Interviewer: The target is a polymer-forming cytoskeletal protein from the bacterium Sphingomonas, possibly just one domain of it, and the starting binder is a nanobody. Here are both sequences.
Target: MQVVRGNVEGPITLEADTVLRGNVMGDVTVRPGCRLELRGNVMGDVVLEGNATARIKGNLMGDVVQAR
Starting binder: QVQLQESGGGLVAAGGSLRLSCAASGNIFKNLAFGWYRQAPGKERELVASIFTDGAAAYADSVKGRFTISRDNAKNTVYLAMASLKPEDTAVYYCAAVLPDGDIEVSGPLRRKRYWGQGTQVTVSS
What kind of protein is this, and where does the binder sit?

Designer: It belongs to a family of bacterial proteins that assemble into filaments. The site combines strands and loops. One part is greasy, with target Met25, Met43 and Met61; another is charged, with target Arg35, Arg55 and Lys57, while target Asp63 and Glu9 add negative charge. The binder's long CDR3 pairs backbone to backbone with target Ala54, Ile56 and Val64. Its Asp103 and Glu105 form salt bridges with target Arg55 and Arg35, and its Arg114 forms one with target Asp63. Binder Leu47, Phe52, Ala58 and Val98 cover the methionines. Residues are numbered straight along each chain, not by an antibody scheme. The structures and the changes in binding discussed here are all a model's computed predictions; none has been observed in an experiment.

Interviewer: Start with the first candidate, Ile104Val plus Glu105Pro, both in CDR3. What's their effect on binding to the target?

Designer: Negative, by prediction, so the starting design remains the reference. Ile104 pairs with the backbone of target Ile56 and packs against it; Val104 keeps the pairing but loses the packing. Glu105 has a salt bridge with target Arg35 and lies against target Arg55, whereas Pro105 makes only slight contact there. Losing a negative charge beside two arginines probably hurts, though the edits are not separated.

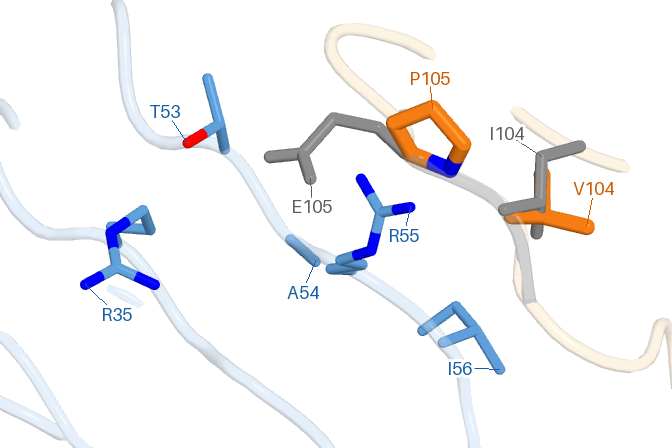
Close-up of Ile104Val and Glu105Pro, with the old side chains in gray, the new ones in orange, and target residues Arg35, Thr53, Ala54, Arg55 and Ile56 in blue. Only one of the repeated predictions is pictured each time, with dashes for its possible hydrogen bonds; the text goes by what most predictions agree on, which may be fewer bonds.

Interviewer: Next, Val106Ile with Leu110Phe, also in CDR3. What happens to affinity for the target when these are introduced into the binder?

Designer: Predicted affinity falls, and the reference stays. Both positions keep their backbone pairing, with target Ala54 and Val64 respectively. Ile106 still packs on target Val64 but no longer on target Ala54, and neighboring Ile104 loses its packing on target Ile56. Phe110 keeps the contacts of Leu110. Perhaps the added bulk fits less well here.

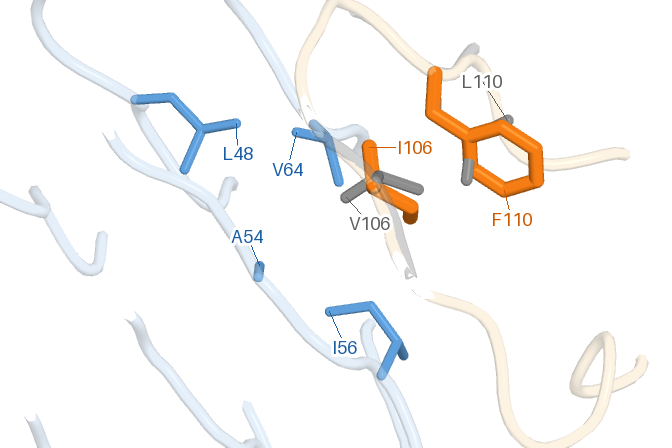
Close-up of Val106Ile and Leu110Phe near target residues Leu48, Ala54, Ile56 and Val64.

Interviewer: The next candidate pairs Phe52Glu in CDR2 with Val106Leu in CDR3. Is this binder improved by them?

Designer: It appears not; predicted binding worsens by a large margin, and the reference is unchanged. Phe52 packs on target Asn41, Asn59 and Met61, while Val106 pairs with target Ala54 and packs there and on target Val64. With both edits, the model settles on no reliable arrangement, so the new contacts can't be read. A charged Glu52 is plausibly a poor replacement for an aromatic ring beside a methionine.

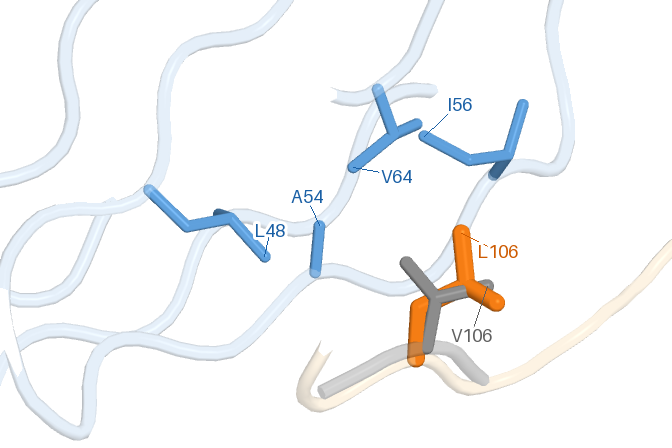
Close-up of Val106Leu near target residues Leu48, Ala54, Ile56 and Val64.

Interviewer: Now two CDR2 edits, Asp54Gln and Tyr59Pro. Do they strengthen how the binder holds onto the target?

Designer: No, predicted binding stays roughly where it was, and the edits are not carried forward. Asp54 has only a glancing contact with target Asn41, and Tyr59 little more with target Met25 and Met43. Gln54 and Pro59 have no lasting contact at all. With so little at stake, a flat result is unsurprising.

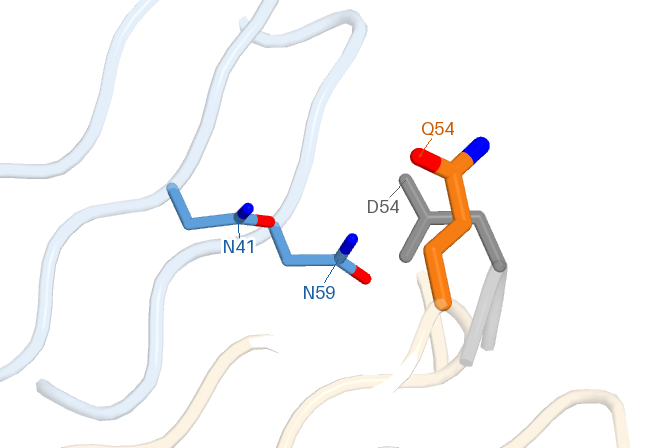
Close-up of Asp54Gln near target residues Asn41 and Asn59.

Interviewer: Then Ala58Thr in CDR2 and Arg112Gly in CDR3. Does the binder bind the target better with them?

Designer: No, worse, by prediction, so the reference holds. Ala58 packs on target Met25; Thr58 instead packs on target Asn23 and hydrogen-bonds to target Asn41. Arg112 uses its side chain to bond the backbone of target Leu60, and glycine has no side chain to do that, a likely cost. The bond from the binder's own backbone to target Asp63 survives. The salt bridge between binder Lys64 and target Glu9 also disappears.

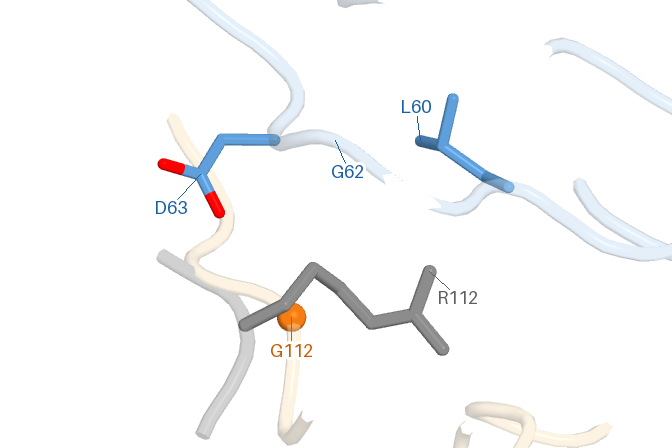
Close-up of Arg112Gly near target residues Leu60, Gly62 and Asp63.

Interviewer: Four CDR3 edits come together next: Ile104Tyr, Glu105Ser, Val106Ser and Gly108Phe. What's their effect on binding to the target?

Designer: Negative, and strongly so in the prediction; the reference stays. Tyr104 still packs on target Ile56 but loses the backbone pairing. Ser105 gives up the salt bridge with target Arg35, and Ser106 loses both its pairing with target Ala54 and its packing on target Val64. Phe108 adds only a light touch on target Val64. The likeliest reading is that lost charge and greasy contact outweigh it.

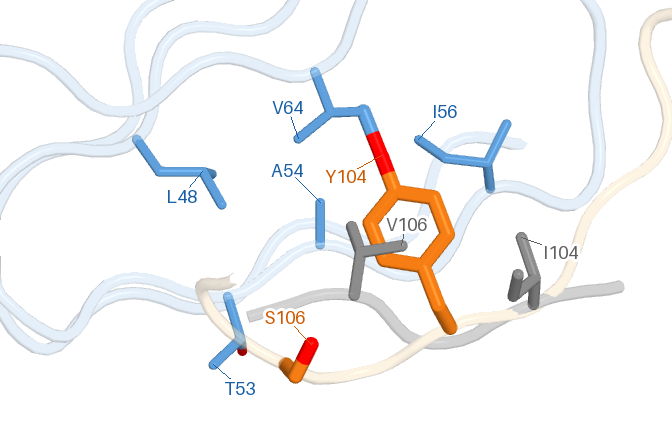
Close-up of Ile104Tyr and Val106Ser near target residues Leu48, Thr53, Ala54, Ile56 and Val64.

Interviewer: Another CDR3 set: Pro100Ile, Glu105Arg, Arg112Tyr and Arg114Trp. What happens to affinity for the target when they are introduced into the binder?

Designer: Predicted affinity falls sharply, and the reference is kept. Before the edits, Glu105 bridges to target Arg35, Arg112 bonds to target Leu60's backbone, and Arg114 bridges to target Asp63; Pro100 does little. Afterward the model offers no dependable placement to compare. Arg105 would put positive charge near target Arg35 and Arg55, a plausible source of repulsion.

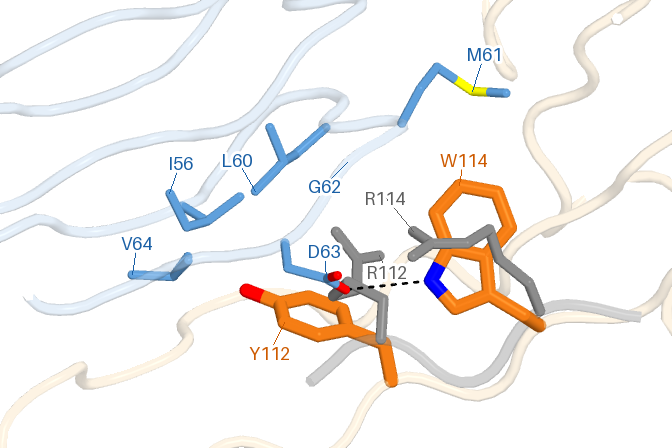
Close-up of Arg112Tyr and Arg114Trp near target residues Ile56, Leu60, Met61, Gly62, Asp63 and Val64.

Interviewer: Now Ala33Asn in CDR1, with Pro100Tyr, Pro109Thr and Arg112Gln in CDR3. Is this binder improved by them?

Designer: It appears so, by a large predicted margin, and this candidate becomes the new reference. Asn33 hydrogen-bonds to target Asn59, where Ala33 has only a faint contact. Tyr100 bonds to the backbone of target Lys57, and Thr109 to that of target Gln66. Gln112 reaches the backbone of both target Leu60 and Gly62, where Arg112 reaches only Leu60. The added polar contacts probably help, but no single edit can be credited.

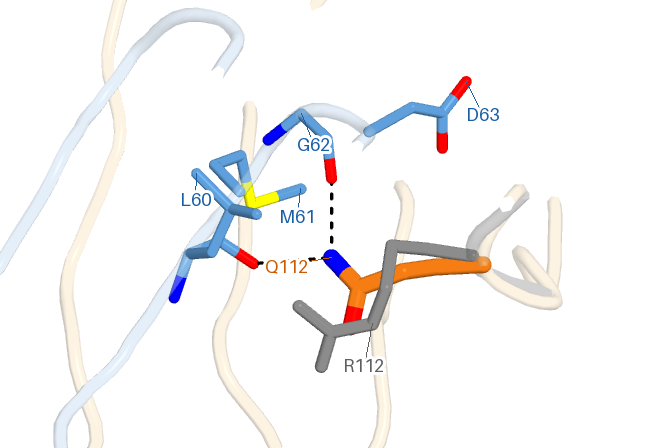
Close-up of Arg112Gln near target residues Leu60, Met61, Gly62 and Asp63.

Interviewer: Against that new reference, try Asn33Leu in CDR1 and Ile104His in CDR3. Do they strengthen how the binder holds onto the target?

Designer: No, predicted binding gets weaker, and the reference stays. Leu33 packs on target Asn59, Leu60 and Met61, a wider spread than Asn33 has, but it cannot form the side-chain hydrogen bond to target Asn59. That loss may matter more than the extra greasy contact. His104 keeps both the pairing with target Ile56 and the packing on it, so the contacts show no fault there.

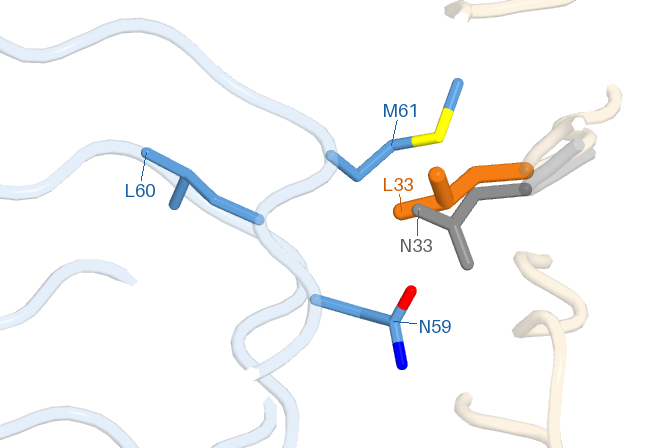
Close-up of Asn33Leu near target residues Asn59, Leu60 and Met61.

Interviewer: Next come Tyr59Phe in CDR2 and Ala96Gly, Asp103Ser and Thr109Ile in CDR3. Does the binder bind the target better with them?

Designer: No, much worse, according to the prediction, and the reference is unchanged. Asp103 has a salt bridge with target Arg55 and packs on it and on target Lys57; Ser103 only grazes them. Ile109 loses Thr109's bond to the backbone of target Gln66. Phe59 touches what Tyr59 did, and Gly96 drops a faint contact with target Met61. Losing the negative charge at 103 is a likely contributor.

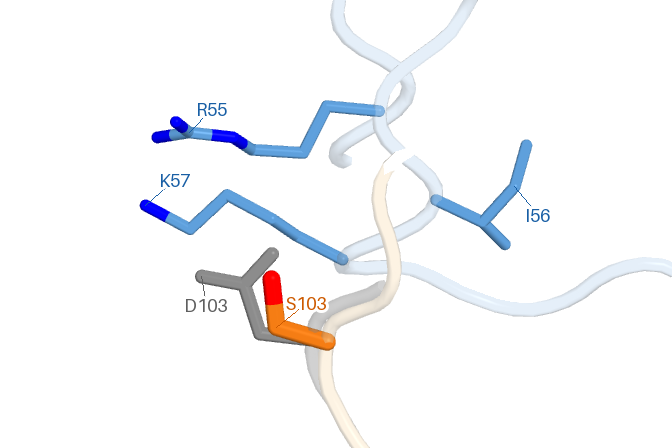
Close-up of Asp103Ser near target residues Arg55, Ile56 and Lys57.

Interviewer: What about Ser50Leu in CDR2 with Asp103Leu in CDR3? What's their effect on binding to the target?

Designer: Negative, with a large predicted loss, so the reference remains. Leu50 packs on target Met43 and Met61, which Ser50 only brushes. Leu103 still packs on target Lys57 but cannot bridge to target Arg55. Elsewhere, binder Glu105 loses its salt bridge with target Arg35, and Leu47 its packing on target Met61. The extra greasy contact seems not to repay the lost charge pairs.

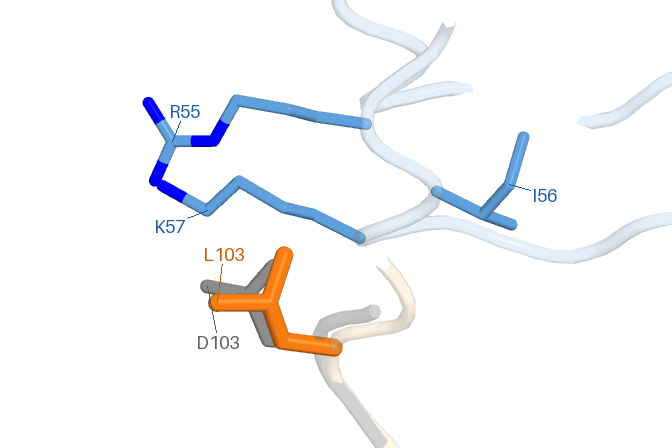
Close-up of Asp103Leu near target residues Arg55, Ile56 and Lys57.

Interviewer: Then Asp54Gln and Ala56Ser in CDR2, plus Asp103Ile and Glu105Phe in CDR3. What happens to affinity for the target when these are introduced into the binder?

Designer: Predicted affinity falls heavily, and the reference stays. In this reference Asp54 hydrogen-bonds to target Asn41, and Gln54 does not. Ile103 still packs on target Arg55 and Lys57, but without a salt bridge; Phe105 packs on target Thr53 and loses the bridge to target Arg35. Ser56 changes little. Removing both acids facing the arginines is the plainest likely cause.

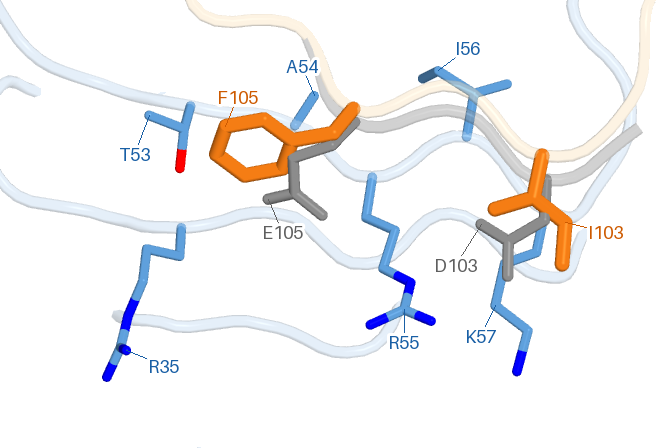
Close-up of Asp103Ile and Glu105Phe near target residues Arg35, Thr53, Ala54, Arg55, Ile56 and Lys57.

Interviewer: Now Ala58Leu in CDR2 and Asp101Leu in CDR3. Is this binder improved by them?

Designer: It appears so; the prediction is plainly better, and this candidate becomes the reference. Ala58 packs only on target Met43, while Leu58 covers target Asn23, Met25, Asn41 and Met43. Leu101 merely grazes target Ile56, where Asp101 has no lasting contact. A larger greasy side chain near two methionines is a reasonable explanation, though Asp101Leu is not tested apart from it.

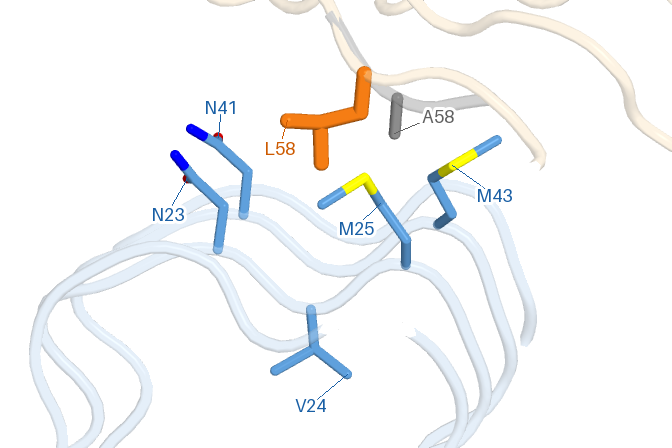
Close-up of Ala58Leu near target residues Asn23, Val24, Met25, Asn41 and Met43.

Interviewer: From there, Asn33Leu in CDR1 comes with Leu58Tyr in CDR2. Do they strengthen how the binder holds onto the target?

Designer: No, predicted binding gets much weaker, and the reference holds. Tyr58 keeps all of Leu58's packing and adds hydrogen bonds to target Asn23 and Asn41, so its own contacts don't explain the drop. Leu33 again lacks the bond to target Asn59, which may contribute. Binder Asp54 also loses its bond to target Asn41, and Leu47 its packing on target Met61.

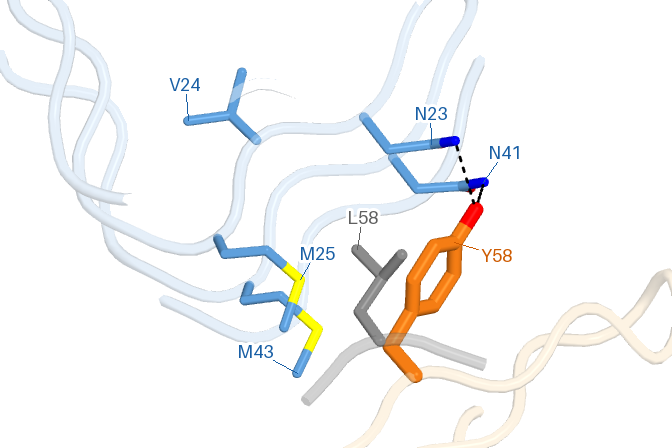
Close-up of Leu58Tyr near target residues Asn23, Val24, Met25, Asn41 and Met43.

Interviewer: Two CDR1 edits next, Asn33Thr and Gly35Asp. Does the binder bind the target better with them?

Designer: No, far worse, by prediction, and the reference stays. Thr33 packs on target Asn59 and Met61 but loses the hydrogen bond to target Asn59. Asp35 packs on target Met61, which Gly35 barely reaches, and a charge beside that greasy residue is probably unwelcome. Binder Val98 loses its packing on target Met61, and Arg114 its salt bridge with target Asp63.

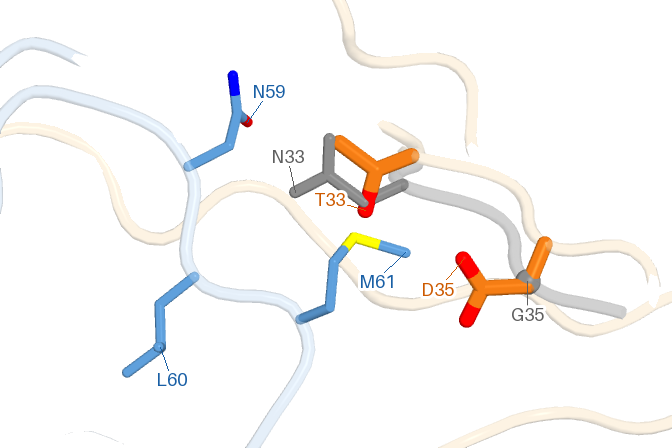
Close-up of Asn33Thr and Gly35Asp near target residues Asn59, Leu60 and Met61.

Interviewer: And Ser50Tyr in CDR2 with Gly102Ser in CDR3? What's their effect on binding to the target?

Designer: Negative, again by a large predicted margin, so the reference is kept. Tyr50 packs on target Met43 and Met61, but Leu47 loses target Met61, and Thr53 and Asp54 lose their bonds to target Asn59 and Asn41. Ser102 has slightly less contact than Gly102. Bulk at 50 may disturb its neighbors.

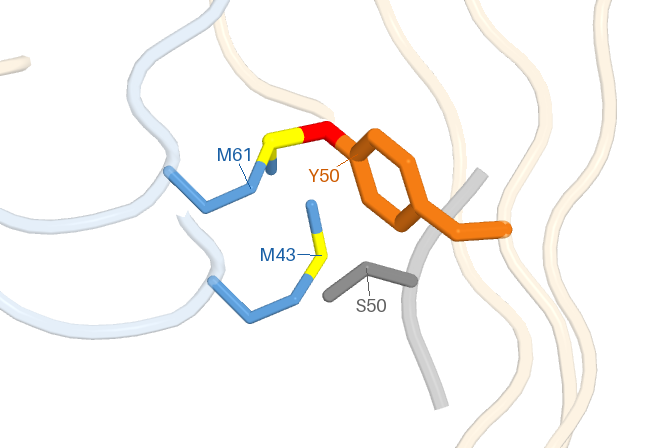
Close-up of Ser50Tyr near target residues Met43 and Met61.

Interviewer: Which design finishes on top?

Designer: The candidate that added Ala58Leu and Asp101Leu to the earlier Ala33Asn, Pro100Tyr, Pro109Thr and Arg112Gln. It is predicted to bind far better than the starting design.
Final binder: QVQLQESGGGLVAAGGSLRLSCAASGNIFKNLNFGWYRQAPGKERELVASIFTDGAALYADSVKGRFTISRDNAKNTVYLAMASLKPEDTAVYYCAAVLYLGDIEVSGTLRQKRYWGQGTQVTVSS

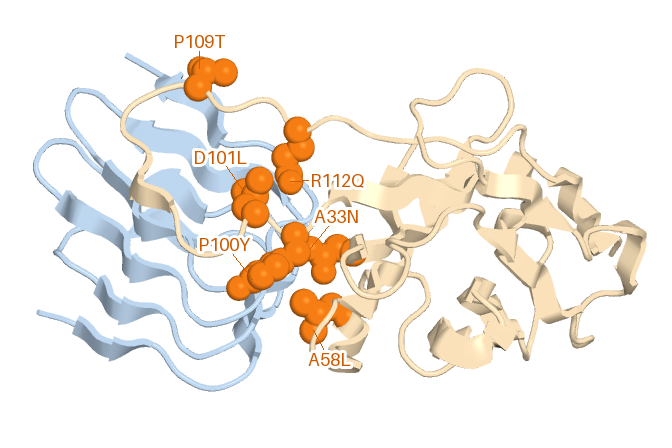
The whole final complex, target in pale blue and binder in pale orange, with the side chains that differ from the start as orange spheres.

Interviewer: So what does this target want from a binder?

Designer: The predictions favor acids at binder 103 and 105, facing target Arg55, Arg35 and Lys57. Every replacement tried at either position sits in a losing candidate, though always alongside other edits. They also favor Ile104, Val106 and Leu110, medium-sized greasy residues whose backbones pair with the target's strands.

Around the target's methionines, Phe52 and Leu58 look well suited. Greasy contact alone is not enough, however: Leu or Tyr at 50 packs more and still accompanies large losses, so a small Ser50 looks safer. At 33, Asn is favored for its bond to target Asn59; Leu and Thr both lose that bond and fare worse in their combinations.

Along the target's loops, side chains that bond to its backbone look useful: Gln112 at target Leu60 and Gly62, Tyr100 at Lys57, Thr109 at Gln66. Arg114 is worth keeping for target Asp63. Positions 54 and 59 tolerate change in the starting design, but Asp54 later gains a bond to target Asn41, so that freedom may not last.

What to avoid is losing the acids opposite the arginines, putting charge among the methionines, and trading a specific hydrogen bond for more greasy surface. Most edits were tested in groups, so these are leanings rather than rules.